# Reading a Nanobody Interface, Change by Change: A Diguanylate Cyclase Target

The target is a diguanylate cyclase from Aquificae, possibly only one domain of the full protein. Enzymes of this family make the bacterial signaling molecule cyclic di-GMP.

Target sequence: MRENVKITILKNLLEEVTKKYDYFLLQREKLLEETYKLSVTDELTGLYNRYYVLDRLENEIERALREKTSFSVVMLDLDNFKRINDKYGHLKGDEVLKKVADILKKHFRSYDVVARFGGDEFLILILSSESKNRIKKRLMDIRREIEKIFPEENLSVSFGIVTFPSDFKGLKNKDEIVRILISTVDSLMYKDKKKRKGML

The binder is a nanobody, a single antibody domain that grips its target mainly through three loops, CDR1, CDR2 and CDR3.

Starting nanobody sequence: EVQLVESGGGLVQAGGSLRLSCVASGITIGDSPMAWYRQPPGNERDWVATINVFSVYYADSVKGRFTVSRDNAKNTLYLQMNSLEPEDTATYYCWDLGSKIWGQGTLVTVSS

Predicted structure:
């Protein structure tokens, strides 16, 4: 009888400790998940952030070299976005960025990486075996949709496209490849922006 | 139509210098990402340097010895090669990344 009471008390205590431990594990897992989301996503748009896409790019370069596959990278920059912020305020600019992000997510698959790279810049890793011609056609469709967001202010987008490894043959150091690739796609986007400014 | 024409190659002794030129037509050279590559005899093309609109990058084997520059008025890309070594012997090509057009190449031979 005394032995049965001690066993019952010990069982109840063990159950309480186990419940507390399980609760703390669940809370810790939730906190880790929330911290990870904040570390890899842009809070405004829900897209991946600059740091995640750069890390992913490094990993995809290694994969492409190992598996002898290719992928494409697109840099996009909004045309006339500063004018929208200056004329209508930052809340309107934020609405525009959210609409752009939604358009981009719709045009790319879940295994592609769509990221906000800067204030009005976006970087996309296209991990499918899609041809450059199809990518360019898709980007032209995206441009037309973006132009409908705020046509009064001539909102549009300029872009650059590169393909790894074909555009970067002979480069061996992956950290250097990331730097050169980003600088190159940015330069192609700048060339597109300069050409379009002459037309506008 | 984009055309790239390299020149300035030749025979030079180890420790010497050469300046290669790449004259472009059909593009504005200052707006284009461009590169120098080299192909040693019997080998694959190796990357030498890339010049983007805002930055220049070099292969480790040529850092400190080679310099890339542009002359926008002449629409010409340059490769200044100093402290040349026999291992620098190759046909040198310029390349426009945007159009994916190669030049015809210019041969550099470095004798010991």
């Amino acid at each position: 009888m005394r032995e049965n009471v001690k066993i019952t008390i010990l069982k109840n205590l063990l159950e309480e400790v186990t419940k507390k431990y399980d609760y703390f594990l669940l809370q810790r897992e939730k906190l880790l998940e929330e911290t990870y989301k904040l570390s890899v996503t842009d809070e405004l748009t829900g897209l991946y952030n600059r740091y995640y896409v750069l890390d992913r790019l490094e990993n995809e370069i290694e994969r492409a070299l190992r598996e002898k596959t290719s992928f494409s990278v697109v840099m996009l920059d909004l045309d006339n976005f500063k004018r929208i912020n200056d004329k209508y305020g930052h809340l309107k600019g934020d609405e525009v960025l959210k609409k752009v992000a939604d358009i981009l997510k719709k045009h790319f698959r879940s295994y592609d990486v769509v990221a906000r790279f800067g204030g009005d810049e976006f970087l996309i890793l296209i991990l499918s075996s899609e041809s450059k011609n199809r990518i360019k056609k898709r980007l032209m469709d995206i441009r037309r949709e973006i132009e409908k967001i705020f046509p009064e202010e001539n909102l549009s987008v300029s872009f650059g496209i590169v393909t790894f490894p074909s555009d970067f043959k002979g480069l061996k150091n992956k950290d250097e490849i990331v730097r050169i690739l980003i600088s190159t796609v940015d330069s192609l986007m700048y060339k597109d922006k300069k050409k379009r400014k002459g037309m506008l | 139509e984009v055309q790239l024409v390299e020149s300035g190659g030749g025979l030079v002794q180890a420790g010497g210098s050469l300046r290669l030129s790449c004259v472009a037509s059909g593009i504005t050279i200052g707006d284009s990402p461009m590169a120098w590559y080299r192909q040693p005899p019997g080998n694959e093309r190796d990357w030498v340097a890339t010049i983007n609109v805002f930055s220049v990058y070099y292969a480790d084997s040529v850092k400190g010895r080679f310099t890339v520059s542009r002359d926008n008025a002449k629409n010409t890309l340059y490769l200044q090669m100093n402290s040349l070594e026999p291992e620098d012997t190759a046909t040198y090509y310029c390349w426009d990344l945007g159009s994916k057009i190669w030049g015809q190449g210019t041969l550099v031979t470095v004798s010991s």

Residues are numbered straight along each chain as shown, not by an antibody scheme. Every structure and every binding outcome below is computed; nothing here has been measured in the lab.

The site combines helical residues, from E176 to K194 plus K132, with a loop running from S166 to L171. It offers greasy side chains (I180, L188), small hydroxyls (S183, T184), and a good deal of positive charge (K132, R179, K191, K194), with the acid D167 in the loop.

In the starting model, the nanobody's CDR1 residue D31 pairs with target K194. In CDR2, N52, S55 and Y57 hydrogen-bond around target S183. In CDR3, W95 and L97 lie against target D167, while K100 forms a salt bridge with it. Each mutant below is built on the best design so far, called the baseline.

## 1. Y57Q

Y57 sits in CDR2. Its ring rests on target R179, I180 and S183, and it also hydrogen-bonds to S183. The change to Q swaps the ring for a flexible amide.

Checked in silico, Y57Q looks like a severe binder downgrade, and the baseline stays as it is. Q57 keeps the hydrogen bond to target S183 but touches only I180 closely. Nearby, N52 loses its contacts with target T184. The likely reason is the missing aromatic surface, which one retained hydrogen bond does not replace.

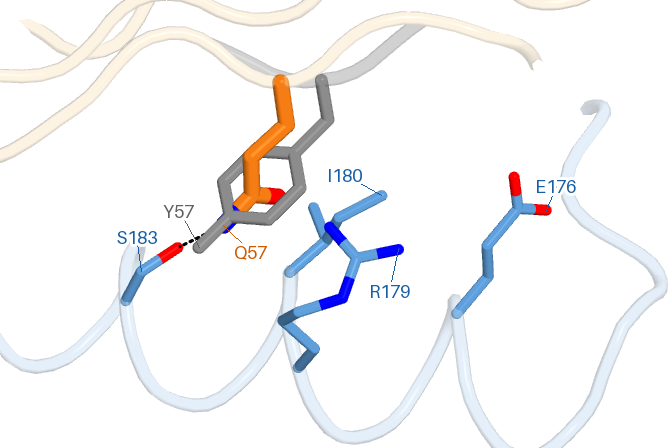
Close-up of Y57Q, with the old binder side chain in gray, the new one in orange and target residues E176, R179, I180 and S183 in blue. These views use one predicted model apiece and draw its polar contacts as dashes; some don't hold up in repeat predictions, and the text doesn't count them.

## 2. N52Y

N52, also in CDR2, is a compact polar residue that hydrogen-bonds to target S183 and T184. Y is much larger and brings an aromatic ring with a hydroxyl.

In comparison to the baseline, the binder carrying N52Y shows no real change in predicted affinity, so N52 stays. The binder settles into a shifted pose, where Y52 lies against target F168 and I180 and hydrogen-bonds to the backbone of K169. Y37 gives up its own contacts with K169. New contacts probably offset lost ones.

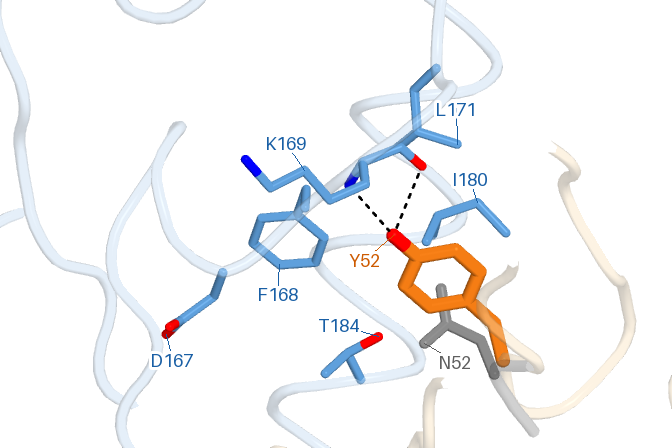
Close-up of N52Y, with the old binder laid onto the new pose and target residues D167, F168, K169, L171, I180 and T184 shown.

## 3. G98V

G98 is in CDR3, where it makes only slight contact with target L188. V adds a small, greasy side chain.

The modeled complex suggests that G98V tightens binding to the target, so V98 enters the baseline. V98 makes light contact with both L188 and K191, while S55 loses its hydrogen bond to target S183. The added nonpolar surface may help, though contacts this light explain the gain only in part.

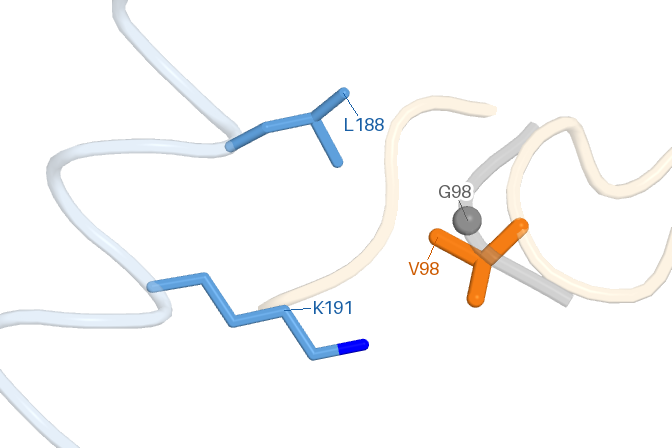
Close-up of G98V, with target residues L188 and K191 shown.

## 4. S32R

S32 is a small CDR1 residue lying just beside target K191. R is long and positively charged.

Relative to the baseline, S32R seems to strongly disfavor complex formation in the prediction, and S32 is kept. R32 ends up near K191, placing two positive charges side by side. Contacts elsewhere also weaken, including the V53 backbone hydrogen bond to target S187 and the contact between W95 and D167. Charge repulsion is the simplest explanation.

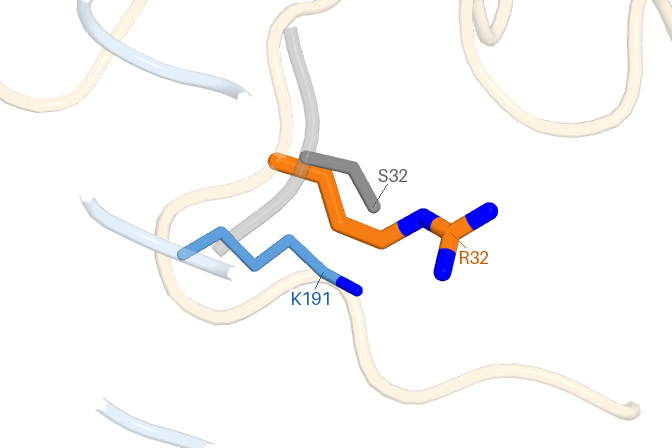
Close-up of S32R, with target residue K191 shown.

## 5. W95N

W95, in CDR3, lays its broad ring system against target D167. N is polar and far smaller.

For the W95N mutant, the interface with the target is predicted to bind much worse, and W95 remains. The model does not settle on a reliable placement for this binder, so there are no new contacts to interpret. Losing the large aromatic surface is a plausible cause.

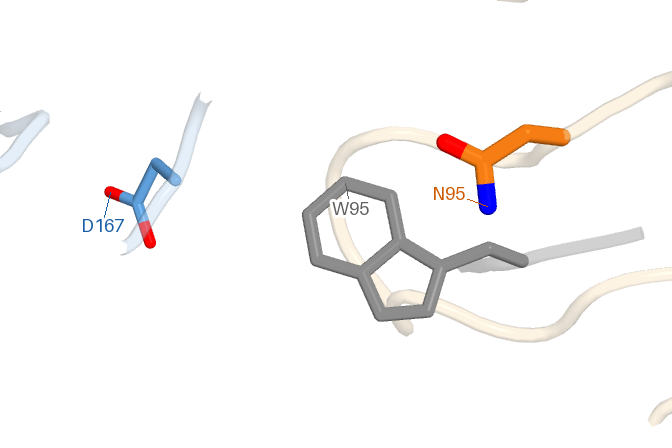
Close-up of W95N, with target residue D167 shown.

## 6. L97E

L97 is a greasy CDR3 residue resting on target L188. E replaces it with a negatively charged side chain.

Checked in silico, L97E looks like a severe binder downgrade; L97 stays in the baseline. E97 actually touches more of the target, namely D167, T184 and L188, but it brings a negative charge close to the acid D167. W95 and N52 both lose contacts. Repulsion from D167 probably outweighs the extra touching.

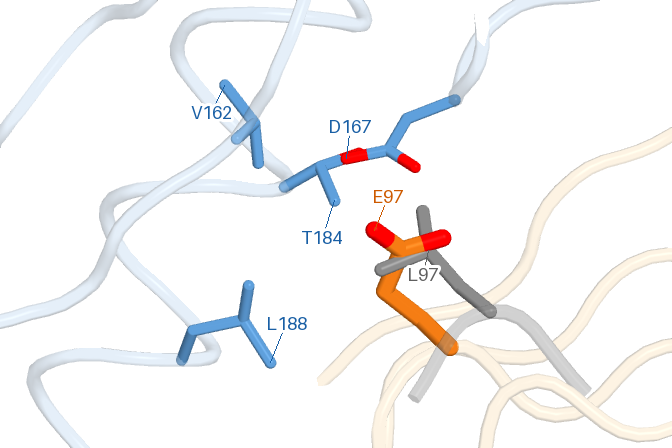
Close-up of L97E, with target residues V162, D167, T184 and L188 shown.

## 7. N52F

Position 52 returns. In the current baseline, N52 hydrogen-bonds to target S183 and T184 and also lies against S187. F is similar in size to the Y tried earlier but has no hydroxyl.

In comparison to the baseline, the binder carrying N52F shows a large loss of predicted affinity, and N52 is retained. No dependable pose emerges, so its contacts cannot be read. F cannot make side-chain hydrogen bonds as N and Y do, which may be why it fares worse than either.

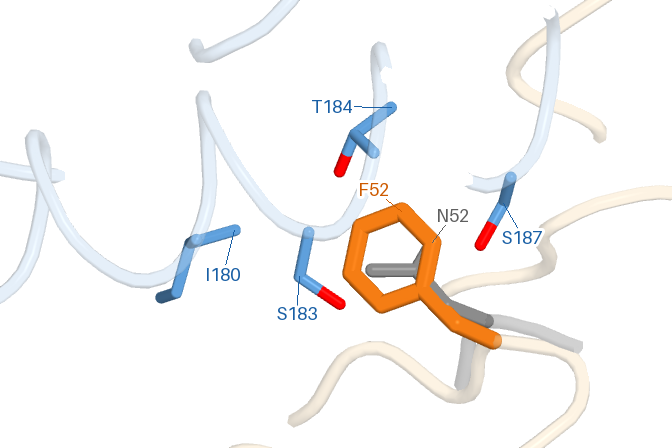
Close-up of N52F, with the mutant laid onto the earlier design's pose and target residues I180, S183, T184 and S187 shown.

## 8. G30A

G30 is in CDR1 and has no lasting contact with the target. A adds a single methyl group.

The modeled complex suggests that G30A tightens binding to the target, and A30 joins the baseline. The backbone of A30 now hydrogen-bonds to target K191, and S55 regains its hydrogen bond to S183. The new bond does not involve the methyl itself. Alanine is less flexible than glycine, so a steadier loop is one possible reason, but the contacts do not prove it.

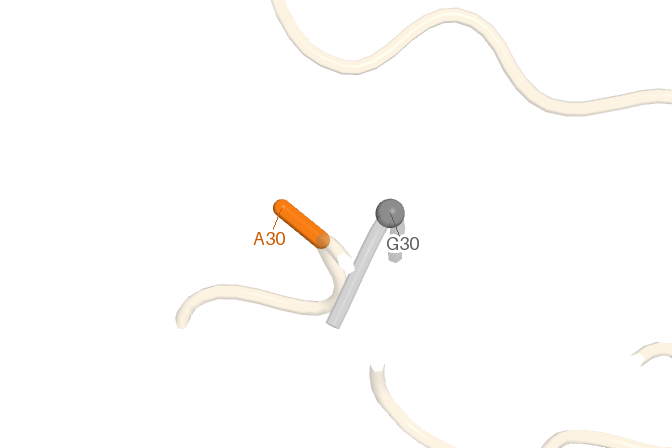
Close-up of G30A, where no target residue is close enough to be drawn.

## 9. D31I

D31, next door in CDR1, forms a salt bridge with target K194. I is nonpolar and cannot pair with a lysine's charge.

Relative to the baseline, D31I seems to disfavor complex formation in the prediction, so D31 stays. I31 rests on target K191 and L200, and the neighboring S32 gains a hydrogen bond to K191. These contacts apparently do not make up for the lost salt bridge.

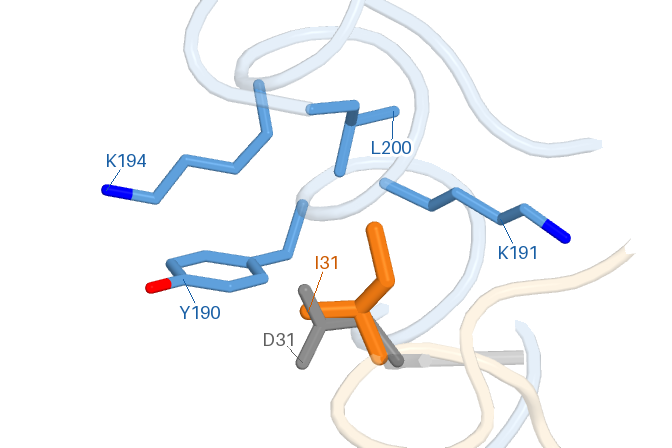
Close-up of D31I, with target residues Y190, K191, K194 and L200 shown.

## 10. T50S

T50 is a CDR2 residue whose side chain just reaches target I180. S keeps the hydroxyl but drops the methyl group.

For the T50S mutant, the interface with the target is predicted to bind worse, and T50 is kept. S50 has no lasting contact with the target, and S55 again loses its hydrogen bond to S183. The missing methyl probably costs a little nonpolar contact with I180.

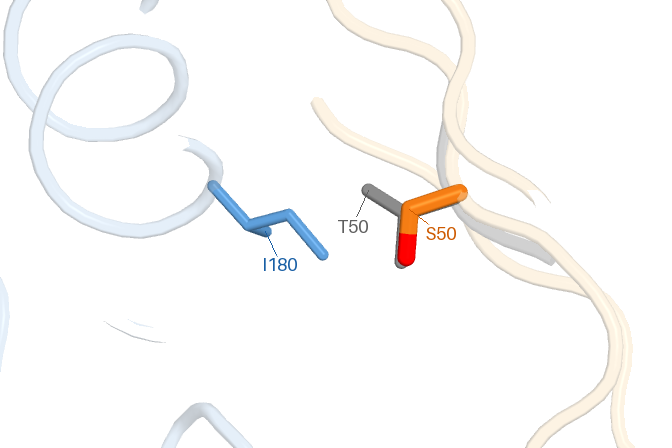
Close-up of T50S, with target residue I180 shown.

## 11. N52R

N52 still hydrogen-bonds to target S183 and T184. R can also hydrogen-bond, but it is long and carries a positive charge.

Checked in silico, N52R looks like a severe binder downgrade, leaving N52 in place. As with F52, the model finds no trustworthy pose. A bulky charged side chain probably suits this small polar patch poorly, although without a pose the cause stays uncertain.

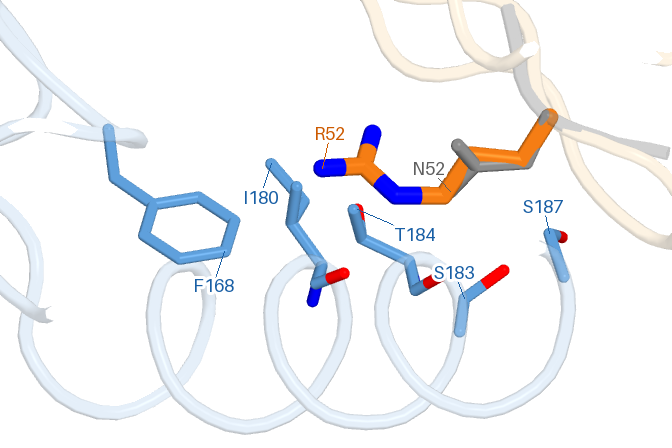
Close-up of N52R, with the mutant laid onto the earlier design's pose and target residues F168, I180, S183, T184 and S187 shown.

## 12. D31E

D31 holds its salt bridge with target K194. E has the same charge on a side chain one carbon longer.

In comparison to the baseline, the binder carrying D31E shows no real change in predicted affinity, and D31 is kept. E31 preserves the salt bridge and adds contact with target Y190, while S32 gains a hydrogen bond to K191. Keeping the negative charge likely explains why little changes.

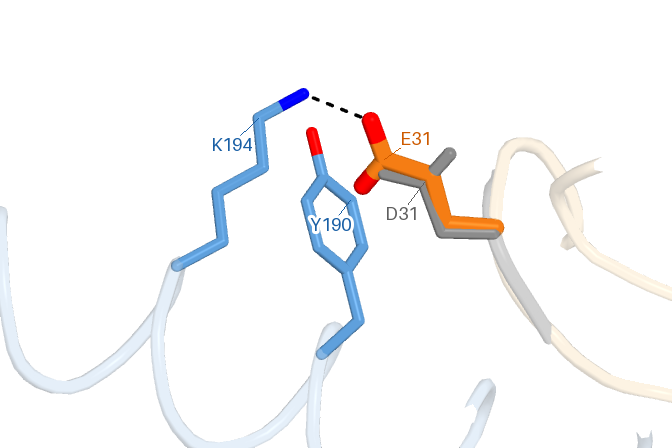
Close-up of D31E, with target residues Y190 and K194 shown.

## 13. Y57L

Y57 rests on target I180 and S183 and hydrogen-bonds to S183. L is greasy like the ring, but it is neither flat nor aromatic and has no hydroxyl.

The modeled complex suggests that Y57L greatly loosens binding to the target, so Y57 remains. L57 touches R179 and I180 but loses S183 altogether. Greasiness alone does not seem to replace what the tyrosine provides, whether that is its ring, its hydroxyl or both.

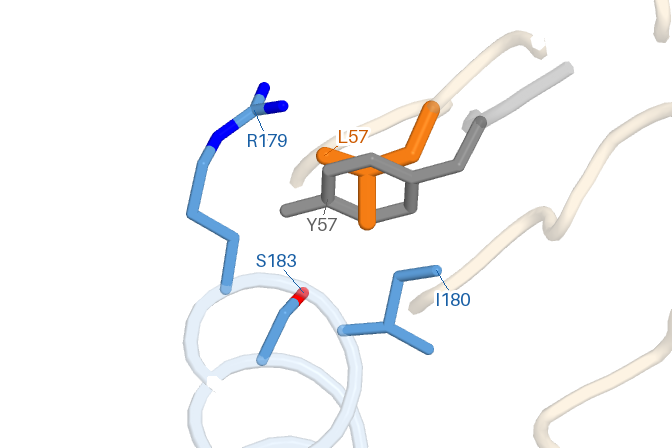
Close-up of Y57L, with target residues R179, I180 and S183 shown.

## 14. W95N

This is the same change as in mutant 5, now made in a baseline that also carries A30. W95 still lies against target D167.

Relative to the baseline, W95N again seems to strongly disfavor complex formation in the prediction, and W95 stays. Once more there is no reliable pose to read. The repeat fits the earlier inference that this position needs a large side chain.

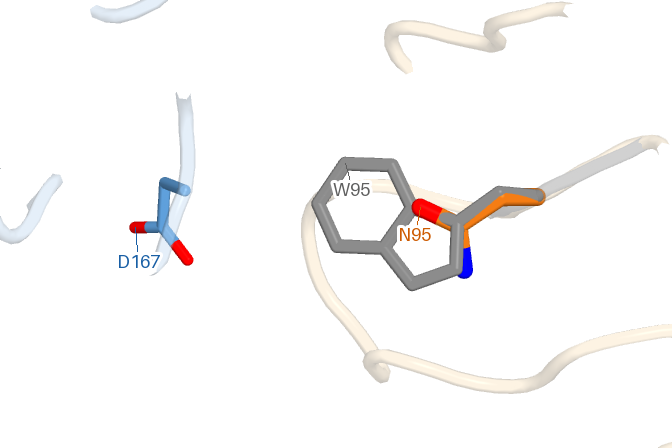
Close-up of W95N, with the mutant laid onto the earlier design's pose and target residue D167 shown.

## 15. Y57F

At position 57, F keeps the aromatic ring of Y and removes only the hydroxyl, the group that hydrogen-bonds to target S183.

For the Y57F mutant, the interface with the target is predicted to bind better, and F57 enters the baseline. The ring rests on target R179, I180 and S183. The hydrogen bond to S183 is gone, and so is the one from S55. Together with Q57 and L57, this suggests that the aromatic ring matters more here than the hydroxyl.

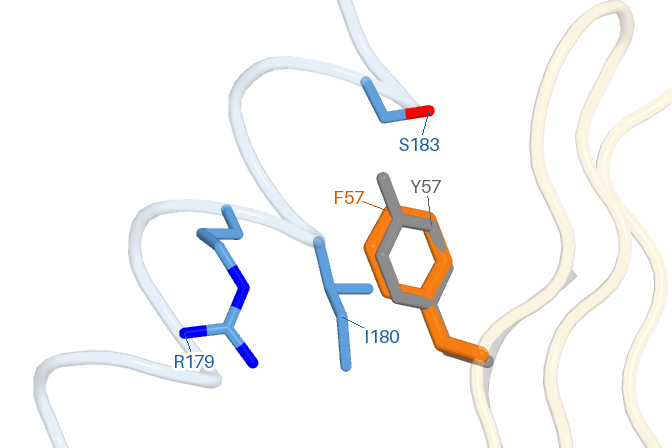
Close-up of Y57F, with target residues R179, I180 and S183 shown.

## 16. D31T

D31 again pairs with target K194. T is small, polar and uncharged.

Checked in silico, D31T looks like a binder downgrade, and D31 is retained. T31 touches target K191 but has no charge to offer K194. As with I31, the missing salt bridge is the likely reason.

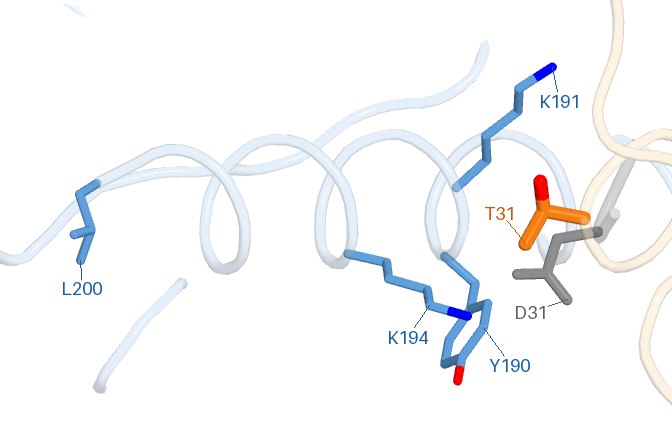
Close-up of D31T, with target residues Y190, K191, K194 and L200 shown.

## 17. D31L/V98E

Two changes come together. In CDR1, L replaces D31 and gives up the salt bridge with target K194. In CDR3, E replaces V98, which makes only slight contact with target L188, and introduces a negative charge.

In comparison to the baseline, the binder carrying D31L/V98E shows a gain in predicted affinity, so both changes are carried forward. L31 spreads over target Y190, K191, K194 and L200, while E98 forms a salt bridge with K191 and rests on L188. The new salt bridge may compensate for the lost one, but the pair was never split, so neither change can claim the credit.

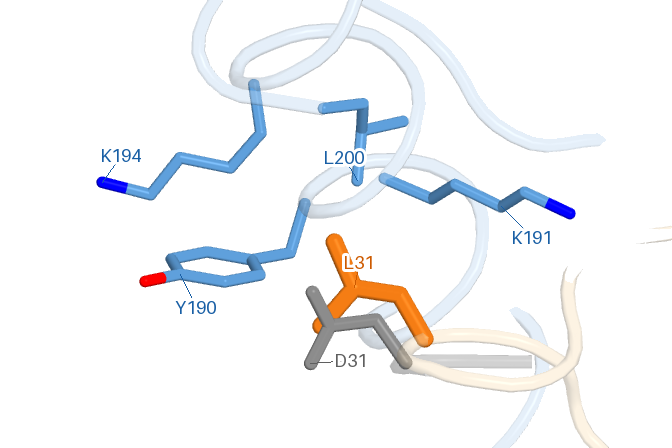
Close-up of D31L from the D31L/V98E mutant, with target residues Y190, K191, K194 and L200 shown.

## 18. N52P/K100V

Two changes again. In CDR2, P replaces N52, which hydrogen-bonds to target S183 and T184. In CDR3, V replaces K100, which forms a salt bridge with target D167 and a hydrogen bond to S166, although it also sits near the positive K132.

The modeled complex suggests that N52P/K100V loosens binding to the target, so N52 and K100 both stay. P52 still touches S183 and T184 but without hydrogen bonds, and V100 has no lasting contact. Lost polar and charged bonds probably explain the result, though the share owed to each change is unknown.

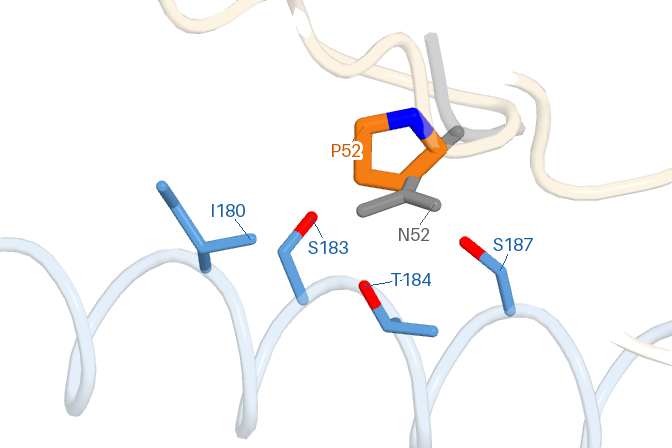
Close-up of N52P from the N52P/K100V mutant, with target residues I180, S183, T184 and S187 shown.

## The best design

The best design is the D31L/V98E mutant, which also carries A30 and F57. It is predicted to bind far better than the starting nanobody, and its modeled interface is confident.

Final nanobody sequence: EVQLVESGGGLVQAGGSLRLSCVASGITIALSPMAWYRQPPGNERDWVATINVFSVFYADSVKGRFTVSRDNAKNTLYLQMNSLEPEDTATYYCWDLESKIWGQGTLVTVSS

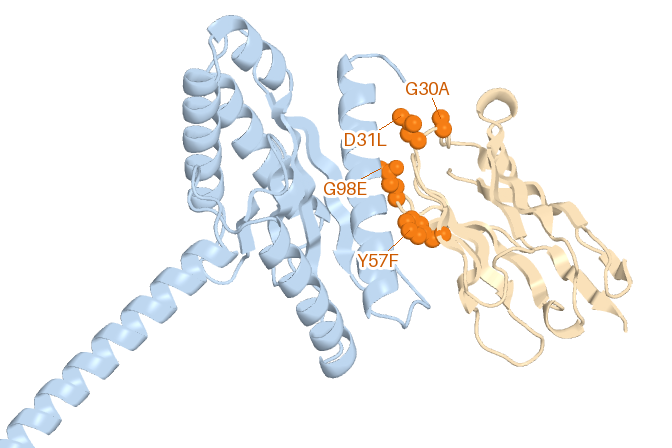
The whole final complex, with the target in pale blue, the binder in pale orange and the side chains that differ from the start as orange spheres.

## What this target wants from a binder

In CDR2, the predictions favor an aromatic ring at position 57, against target R179, I180 and S183. F does better than Y, while Q and L do much worse. Position 52 favors N, which hydrogen-bonds to S183 and T184. Y is tolerated in a shifted pose, F and R are strongly disfavored, and P is unproven because it was tried only alongside K100V. At position 50, T is favored over the smaller S.

In CDR3, W95 and L97 appear to be anchors near target D167. Only N was tried at 95 and only E at 97, so other large or greasy residues remain open. K100 offers D167 a matching charge, but its value was never tested alone. At position 98, V improves on G, and E works in combination with L31, where it can pair with K191.

In CDR1, A is favored over G at position 30, and position 32 should stay small. Position 31 is subtler. An acid suits K194, and I and T fall short of it, yet L succeeds alongside E98. Whether L31 would do so alone is unknown.

The broader lesson is to match charge to place. The predictions speak against positive charge beside K191 and negative charge beside D167. They also warn against counting contacts: E97 gains some and fares much worse, while F57 loses hydrogen bonds and fares better.